# Substitutions in a minibinder against NlpE

The target is copper resistance protein NlpE from Pasteurellaceae, possibly a single domain of it.

Target sequence: MKKIALVGFTAAILSACSLLPQKSVTGTYAGELPCADCEKIQAKLTLNADKTYQYDTVYFKDKKEYAYRDNGTYSWEPNKTNVIRLEKASGNLAFQVSDSHVEICDPNGNTVKSKHNYKLQKVR

Starting binder: QDIMEEIAEMAARFPRKFRRYFLRLLQYSRDNPELALEIIKEFIKMIEEIEEEEEGEEEEEEEEEEIEKMMRIFMLYIQLYKDKKENQ

The two are predicted to dock like this:
């Protein structure tokens, strides 16, 4: 009885760890993105546990800065592994999520190999 | 088949207030007609979704602001697709 109970407690602790989300996308991600009609975009994406986001951007164009803030919800892209999509208010952007970064996807939820950066690195 | 003519026909189905957005997208994608076609198709899809959601009570300024947000995203997509083609 004592040995079984002790093993039960240990197993329960390990089971509690397995019940927790193993994949957490929450955090703040930041980086510099290209654009066709500007010099660069400084971007920050904050993903919250309640499935809300905040997307902050600063566009650098003609020696001026234009700052934008979008808020909304995100969801997992159906039929894609590790892809989230922001609601329409943010242009329906999709990101492929990893432990250390999120990467901009094309409209179909696919990443593109490139010499330019499309990753936002996890900063928090 | 003339891709630019197809784009013009697609754009002609929309009110003239959208003309400037089609021209801005083409300004940055015109050197690649297949890219321009893909971008215009995605833009049309998003316009239709915006108008569908605002059915019944549209305000022109709110619609224009939402479209301008979308235009900023499309400039990112244009660059992404150019980079994709450059690597192939």
């Amino acid at each position: 009885m004592k040995k079984i109970a002790l093993v039960g407690f240990t197993a329960a602790i390990l089971s509690a760890c397995s019940l927790l989300p193993q994949k957490s996308v929450t955090g703040t991600y930041a980086g510099e993105l290209p654009c066709a009609d500007c010099e660069k975009i400084q971007a920050k994406l904050t993903l919250n546990a309640d499935k809300t986001y905040q997307y902050d951007t600063v566009y650098f164009k003609d020696k001026k800065e234009y700052a934008y803030r979008d808020n909304g919800t995100y969801s997992w892209e159906p039929n894609k592994t590790n892809v989230i999509r922001l609601e329409k208010a943010s242009g329906n952007l999709a990101f492929q999520v990893s432990d250390s970064h999120v990467e901009i996807c094309d409209p179909n939820g696919n990443t593109v190999k490139s010499k330019h950066n499309y990753k936002l690195q996890k900063v928090r | 088949q003339d891709i630019m003519e197809e784009i013009a026909e697609m754009a002609a189905r929309f009110p003239r207030k959208f003309r400037r957005y089609f021209l801005r997208l083409l300004q940055y994608s015109r050197d690649n007609p297949e890219l321009a076609l893909e971008i215009i198709k995605e833009f049309i899809k998003m316009i239709e979704e915006i108008e569908e959601e605002e059915e019944g009570e549209e305000e022109e300024e709110e619609e224009e602001e939402e479209i301008e947000k979308m235009m900023r995203i499309f400039m990112l997509y244009i660059q992404l697709y150019k980079d994709k083609k450059e690597n192939q």

All structures and binding effects here are computational predictions, with no experimental measurements behind them.

## Met75→Glu + Leu80→Pro + Glu86→Arg

Q: How do three substitutions in the binder's helix 4 compare with the starting design?

A: The mutant is predicted to be strongly deleterious, and no reliable complex emerges. Originally, binder Met75 lies against target Ala36 and Asp37, Leu80 against target Asp106, Val112 and Tyr118, and Glu86 pairs with target Lys115. Proline may disrupt the helix, while both new charges could meet repulsion. The starting design remains the current lead.

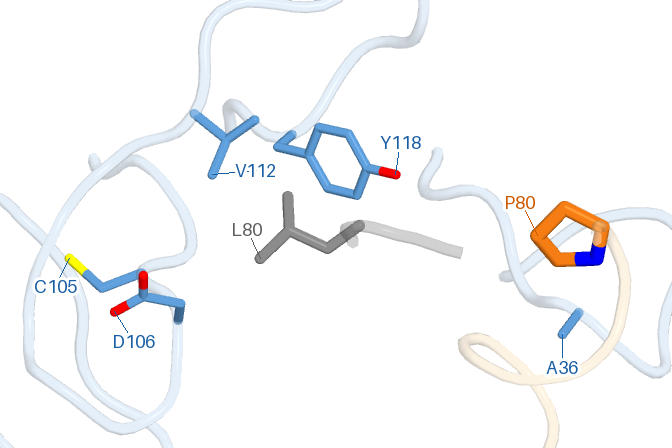
Leu80→Pro overlaid on the earlier pose near target Asp106, Val112 and Tyr118, with the old side chain gray, the new one orange and target residues blue. Dashes in these pictures mark polar contacts in a single prediction; some don't hold up in repeat predictions, and the text doesn't count them.

## Asn32→Ser + Gln79→Lys + Lys84→Trp

Q: What follows from one loop substitution and two in helix 4?

A: This mutant is superior by the score and becomes the current lead. Binder Lys79 keeps glutamine's contacts with target Pro34, Cys35 and Ala36. Trp84 still meets target Val112, whose nonpolar surface may suit a ring better than a lysine. Position 32 stays off the interface. Binder Arg24 gains a salt bridge to target Asp37, though some helix 4 contacts lapse. No single substitution can be credited.

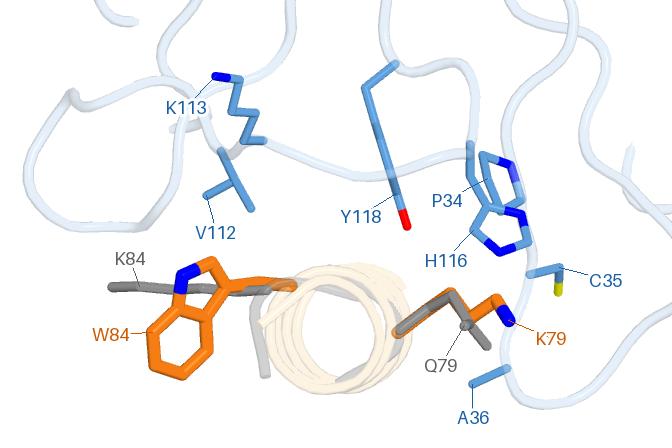
Gln79→Lys and Lys84→Trp with target Pro34, Cys35, Ala36 and Val112.

## Lys45→Asn + Arg72→Phe + Met75→Asp

Q: How does the binder fare with a ring and an acid in helix 4, plus a helix 3 substitution?

A: Binding is predicted to weaken greatly. Binder Phe72 adds target Lys61 and Tyr66 to arginine's partners, Tyr59 and Tyr68, and position 45 remains out of contact. Asp75 makes a backbone hydrogen bond to target Ala36 but loses methionine's packing there. Its charge, beside target Asp37, is a plausible liability.

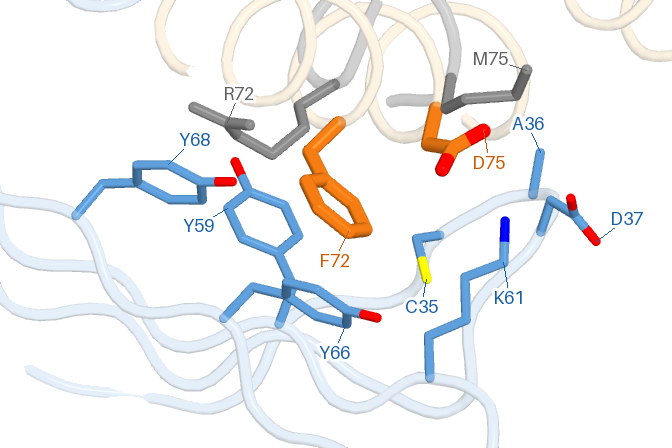
Arg72→Phe and Met75→Asp with target Ala36, Asp37, Tyr59, Tyr66 and Tyr68.

## Arg24→Lys + Lys79→Arg + Glu86→Leu

Q: What happens when two basic residues swap types and Glu86 turns nonpolar?

A: The result is inferior by the score. In helix 2, binder Lys24 preserves the salt bridge to target Asp37. Arg79 keeps target Pro34 and Cys35 but loses Ala36, and Leu86 gives up a marginal contact with target His116. With other contacts both gained and lost, the cause is unclear.

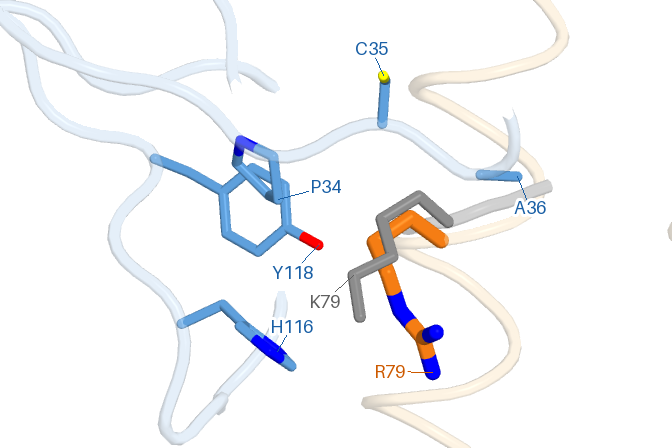
Lys79→Arg with target Pro34, Cys35 and Ala36.

## Arg24→Val + Leu76→Lys + Asp83→Phe

Q: What is the effect of exchanging charged and nonpolar side chains in helices 2 and 4?

A: A large loss of binding is predicted, and the binder's placement becomes uncertain. In the current lead, Arg24 pairs with target Asp37, Leu76 rests on target Leu93 and Ile104, and Asp83 hydrogen-bonds to target Tyr118. Valine and phenylalanine cannot supply those polar interactions, and lysine would bring charge into a hydrophobic patch.

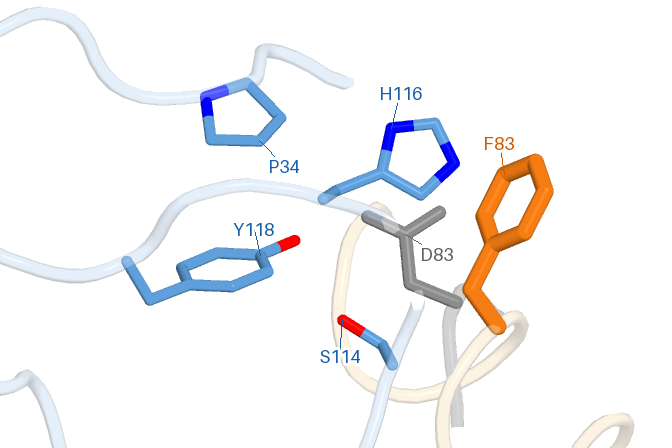
Asp83→Phe overlaid on the earlier pose near target Ser114, His116 and Tyr118.

## Arg72→Ser + Lys79→Leu + Asp83→Asn

Q: How does removing three charges from helix 4 play out?

A: It is predicted to be highly deleterious, leaving no dependable pose. Serine is probably too short to replace binder Arg72 against target Tyr59 and Tyr68. Leucine alters the side chain facing target Pro34 to Ala36, and asparagine neutralizes the one beside target His116 and Tyr118. Any of these could contribute.

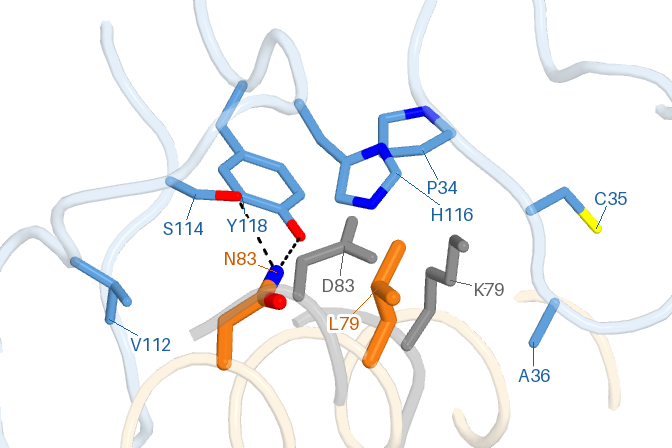
Asp83→Asn and Lys79→Leu with target Pro34, Ala36, His116 and Tyr118.

## Ser29→Ala + Glu38→Met + Arg72→Phe

Q: What comes of a more hydrophobic residue in each of helices 2, 3 and 4?

A: The mutant is predicted to strengthen binding and takes over as the current lead. Binder Phe72 again extends from target Tyr59 and Tyr68 to Lys61 and Tyr66, a ring among rings. Met38 reaches target Pro107, which glutamate did not, while position 29 makes no lasting contact. Binder Tyr28 gains a hydrogen bond to target Asp37 as Arg24 loses its salt bridge. The added packing may explain the gain, and Phe72's earlier showing probably reflects its companion substitutions.

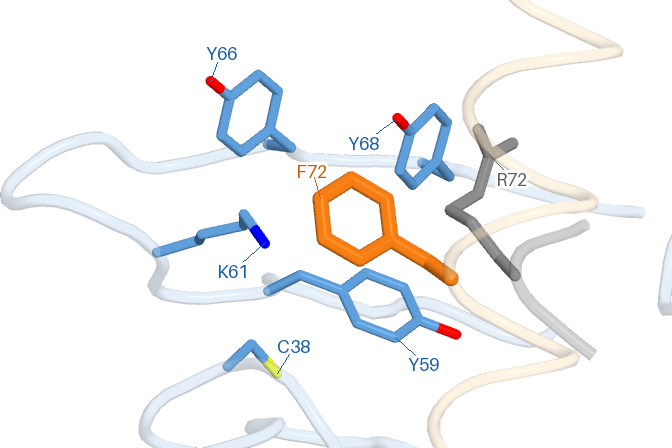
Arg72→Phe with target Tyr59, Lys61, Tyr66 and Tyr68.

## Met70→Gln + Met75→Asp + Leu80→Ile

Q: What if helix 4 takes two polar residues and a leucine isomer?

A: By the score, this is far inferior. Binder Gln70 newly grazes target Gly91, and Ile80 adds target Asp106 to Val112 and Tyr118. Asp75 keeps target Cys35 and Ala36 and now meets Asp37. Contacts fade elsewhere, including binder Glu68 with target Tyr66. Neighboring acids may be costly, as may a β-branched residue in a helix.

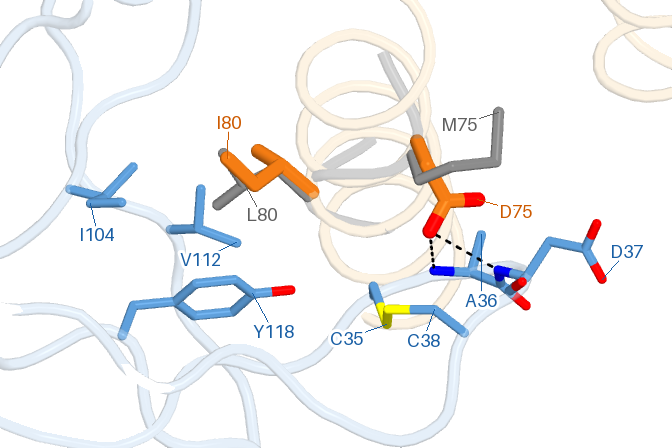
Met75→Asp and Leu80→Ile with target Ala36, Asp37, Val112 and Tyr118.

## Glu42→Pro + Ile47→Ala + Met75→Asp

Q: How does aspartate at 75 fare alongside two helix 3 substitutions?

A: The combination is predicted to weaken binding sharply. Binder Asp75 loses packing on target Ala36 and sits near the like charge of Asp37, from which binder Tyr28 detaches. Pro42 still touches target Pro107 but could kink helix 3. Position 47 contacts no target residue, so any cost there may lie in the binder's own fold.

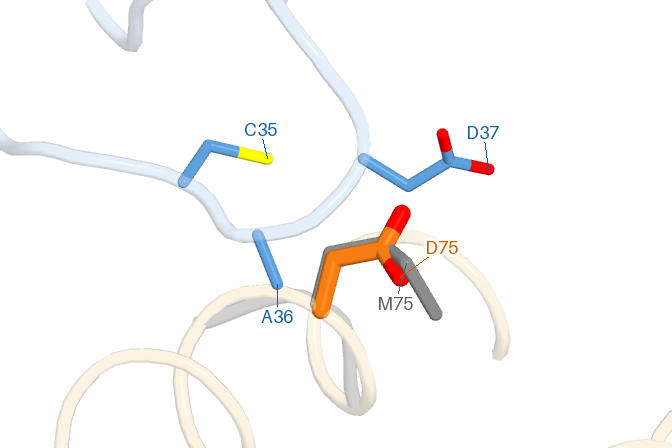
Met75→Asp with target Cys35, Ala36 and Asp37.

## Tyr28→Arg + Met75→Ile + Leu80→Ser

Q: What results from replacing three contact residues in helices 2 and 4?

A: The mutant is markedly inferior by the score, with no trustworthy binding geometry. The current lead sets Tyr28 on target Asp37, Met75 on target Cys35 and Ala36, and Leu80 on target Val112 and Tyr118. Arginine could in principle pair with that aspartate, but isoleucine lacks methionine's reach and serine offers little hydrophobic surface.

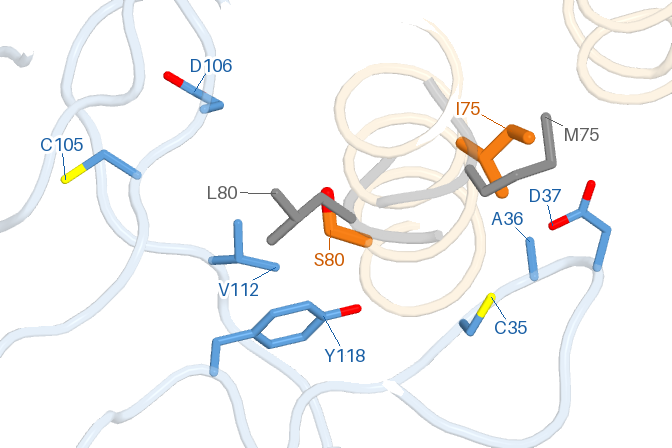
Leu80→Ser and Met75→Ile with target Cys35, Ala36, Val112 and Tyr118.

## Glu42→His + Glu68→Gln + Lys79→Leu

Q: What do three charge-removing substitutions across helices 3 and 4 do?

A: Their predicted effect is strongly deleterious. Binder His42 keeps target Pro107 and adds Asn92 and a hydrogen bond to the Gly91 backbone. However, Gln68 loses target Tyr66 and the hydrogen bond to Tyr68. Leu79 retains target Pro34 and His116 but loses Cys35, Ala36 and a backbone hydrogen bond with Tyr118. The helix 4 losses appear to dominate.

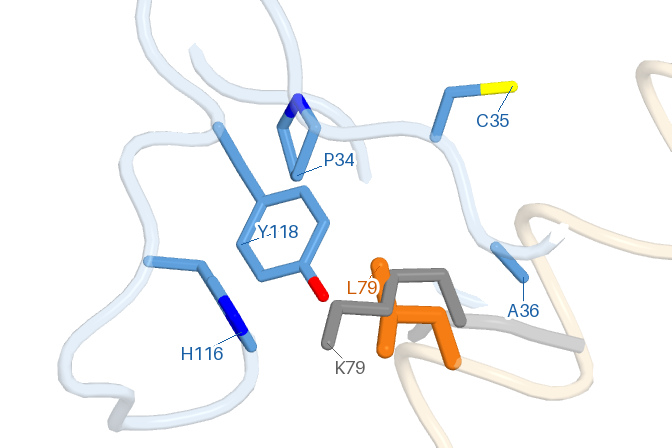
Lys79→Leu with target Pro34, Cys35, Ala36, His116 and Tyr118.

## Tyr28→Phe + Glu53→Leu + Leu80→Phe

Q: How do two phenylalanines and a helix 3 leucine affect the binder?

A: Weaker binding is predicted. Binder Phe80 adds target Ile104 and Cys105 to leucine's contacts. Phe28, lacking a hydroxyl, loses the hydrogen bond to target Asp37, and Leu53 drops a faint contact with target Lys88. Binder Met38 and Glu42 both leave target Pro107, so extra bulk at 80 may come at the expense of fit elsewhere.

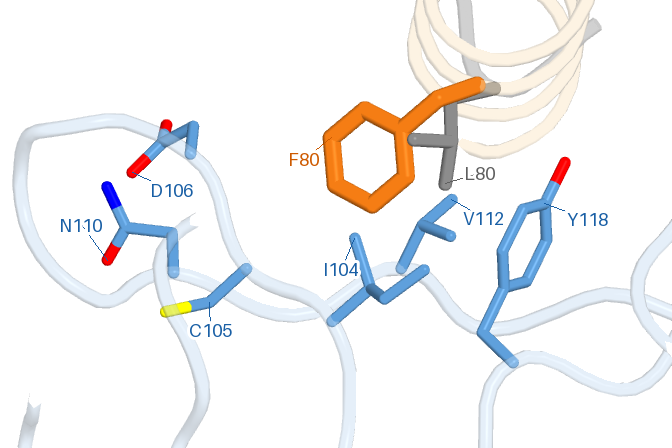
Leu80→Phe with target Ile104, Cys105, Val112 and Tyr118.

## Lys69→Arg + Phe72→Tyr + Asp83→Asn

Q: What about three chemically conservative substitutions in helix 4?

A: Together they are predicted to be severely deleterious, and the complex cannot be modelled with confidence. In the current lead, Lys69 pairs with target Asp70, Phe72 sits among target tyrosines, and Asp83 hydrogen-bonds to target Ser114, His116 and Tyr118. Both mutants with Asn83 lack a reliable pose, suggesting that the carboxylate matters, though neither isolates it.

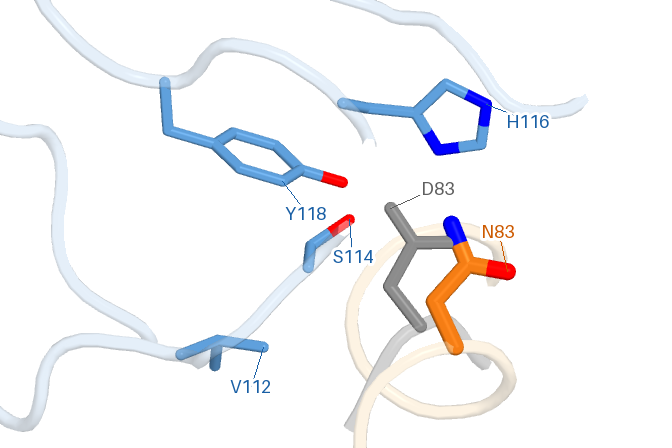
Asp83→Asn overlaid on the earlier pose near target Ser114, His116 and Tyr118.

## Met38→Glu + Phe72→Leu + Tyr77→Lys

Q: What happens when Glu38 returns and two helix 4 rings are replaced?

A: This mutant falls far below the current lead by the score. Binder Glu38 loses target Pro107, and Leu72 keeps the three target tyrosines but not Lys61. Lys77 preserves the hydrogen bond to the target's Gly91 backbone without tyrosine's packing on Leu93 and Pro107. Reduced nonpolar coverage is a likely explanation.

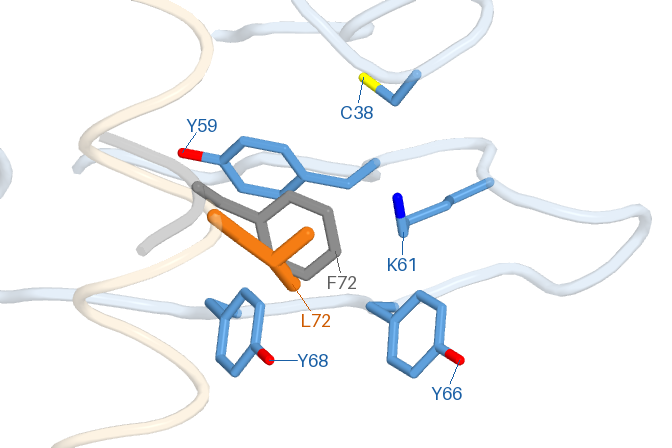
Phe72→Leu with target Tyr59, Lys61, Tyr66 and Tyr68.

## Leu35→Val + Glu59→Asp + Tyr77→Leu

Q: How does leucine at 77 do with shorter side chains in helix 3 and a loop?

A: It is inferior by the score. Binder positions 35 and 59 stay clear of the target. Leu77 only brushes target Leu93 and Cys105, losing Pro107 and the hydrogen bond to Gly91. Together with the Lys77 mutant, this suggests that tyrosine serves through both its ring and its hydroxyl.

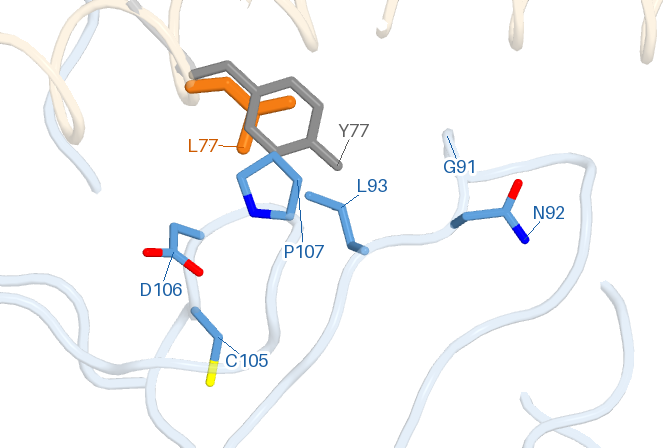
Tyr77→Leu with target Gly91, Leu93, Cys105 and Pro107.

## Tyr28→Phe + Met75→Asp + Trp84→Lys

Q: What follows when Lys84 returns, together with substitutions at 28 and 75?

A: These substitutions are predicted to weaken binding. Binder Lys84 still touches target Val112, but Phe28 cannot hydrogen-bond to target Asp37. Asp75 keeps the backbone bond to target Ala36 while trading packing on Cys35 and Ala36 for closeness to Asp37. The loss is smaller than in the other Asp75 mutants, so accompanying substitutions probably matter too.

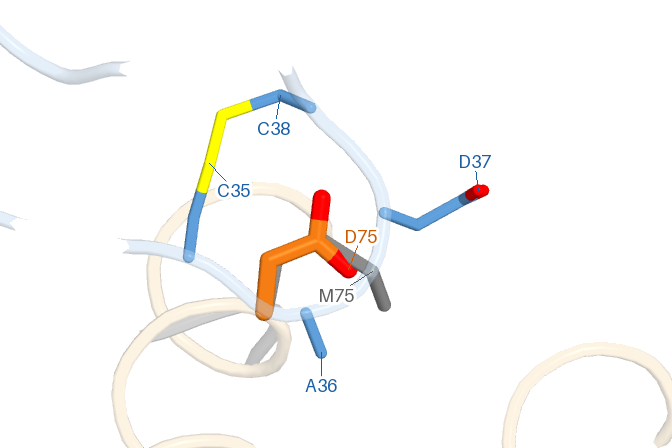
Met75→Asp with target Cys35, Ala36 and Asp37.

## Lys41→Tyr + Glu42→Lys + Glu49→Thr

Q: What is the effect of resurfacing helix 3?

A: The prediction is deleterious. Binder Tyr41 and Thr49 shed slight contacts with target Asn108 and Asn92, respectively. Lys42 leaves target Pro107 and hydrogen-bonds to the Gly91 backbone, but also approaches target Arg85. Repulsion between these positive charges may offset the new bond.

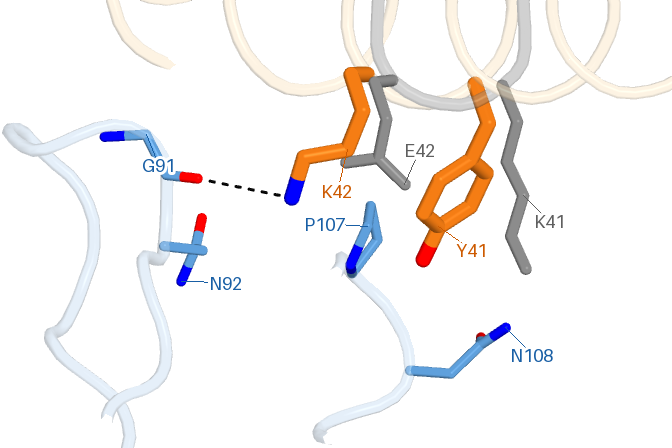
Glu42→Lys and Lys41→Tyr with target Gly91, Asn92, Pro107 and Asn108.

## Leu80→Asp + Asp83→Glu + Glu86→Asp

Q: How does a new arrangement of acids near the end of helix 4 fare?

A: Much weaker binding is predicted, with no credible pose. Binder Asp80 would put charge where leucine covers target Val112 and Tyr118. Glu83 keeps its charge but may be too long for aspartate's hydrogen bonds to target Ser114, His116 and Tyr118. Position 86 has no stable target contact to lose.

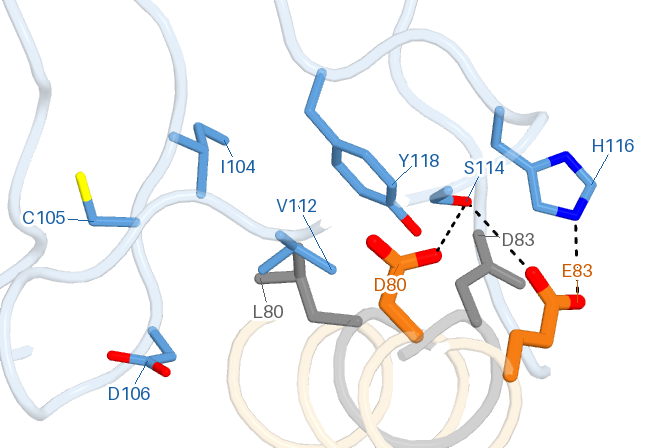
Asp83→Glu and Leu80→Asp with target Val112, Ser114, His116 and Tyr118.

## What the predictions favor against NlpE

The best design carries Asn32→Ser + Gln79→Lys + Lys84→Trp together with Ser29→Ala + Glu38→Met + Arg72→Phe. It is far superior to the start by the score, and its interface is modelled with confidence.

Final binder: QDIMEEIAEMAARFPRKFRRYFLRLLQYARDSPELALMIIKEFIKMIEEIEEEEEGEEEEEEEEEEIEKMMFIFMLYIKLYKDWKENQ

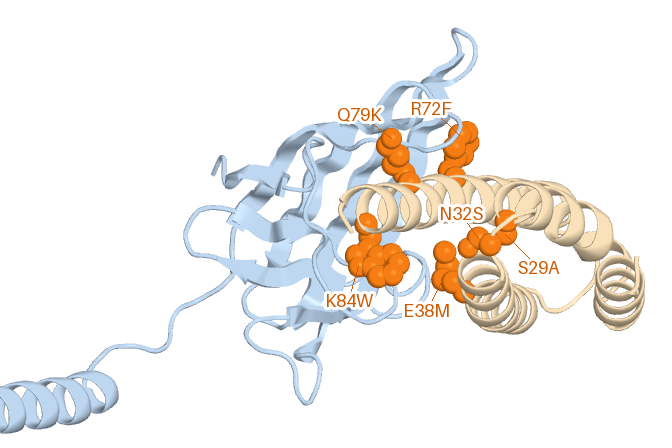
The whole final complex, with the target pale blue, the binder pale orange and side chains that differ from the start as orange spheres.

Because substitutions come in groups, the preference at each position is an inference. Binder helix 4 carries most of the interface. The predictions favor an aromatic Phe72 among target Tyr59, Tyr66 and Tyr68, flanked by Glu68 hydrogen-bonding to target Tyr68 and Lys69 pairing with target Asp70. They favor nonpolar Met75 on target Cys35 and Ala36, Leu76 on target Ile41, Ile104 and Tyr118, and Leu80 and Trp84 on target Val112. Tyr77 offers a ring to target Leu93 and Pro107, Lys79 a long chain along target Pro34 to Ala36, and Asp83 a short acid to target Ser114, His116 and Tyr118. From neighboring helices, Tyr28 hydrogen-bonds to target Asp37 and Met38 covers target Pro107.

The predictions argue against acids at binder position 75, near target Asp37, and positive charge at 42, near target Arg85. They also disfavor helical prolines, polar residues at 76 or 80, loss of the rings at 72 and 77, and even conservative replacement of Asp83.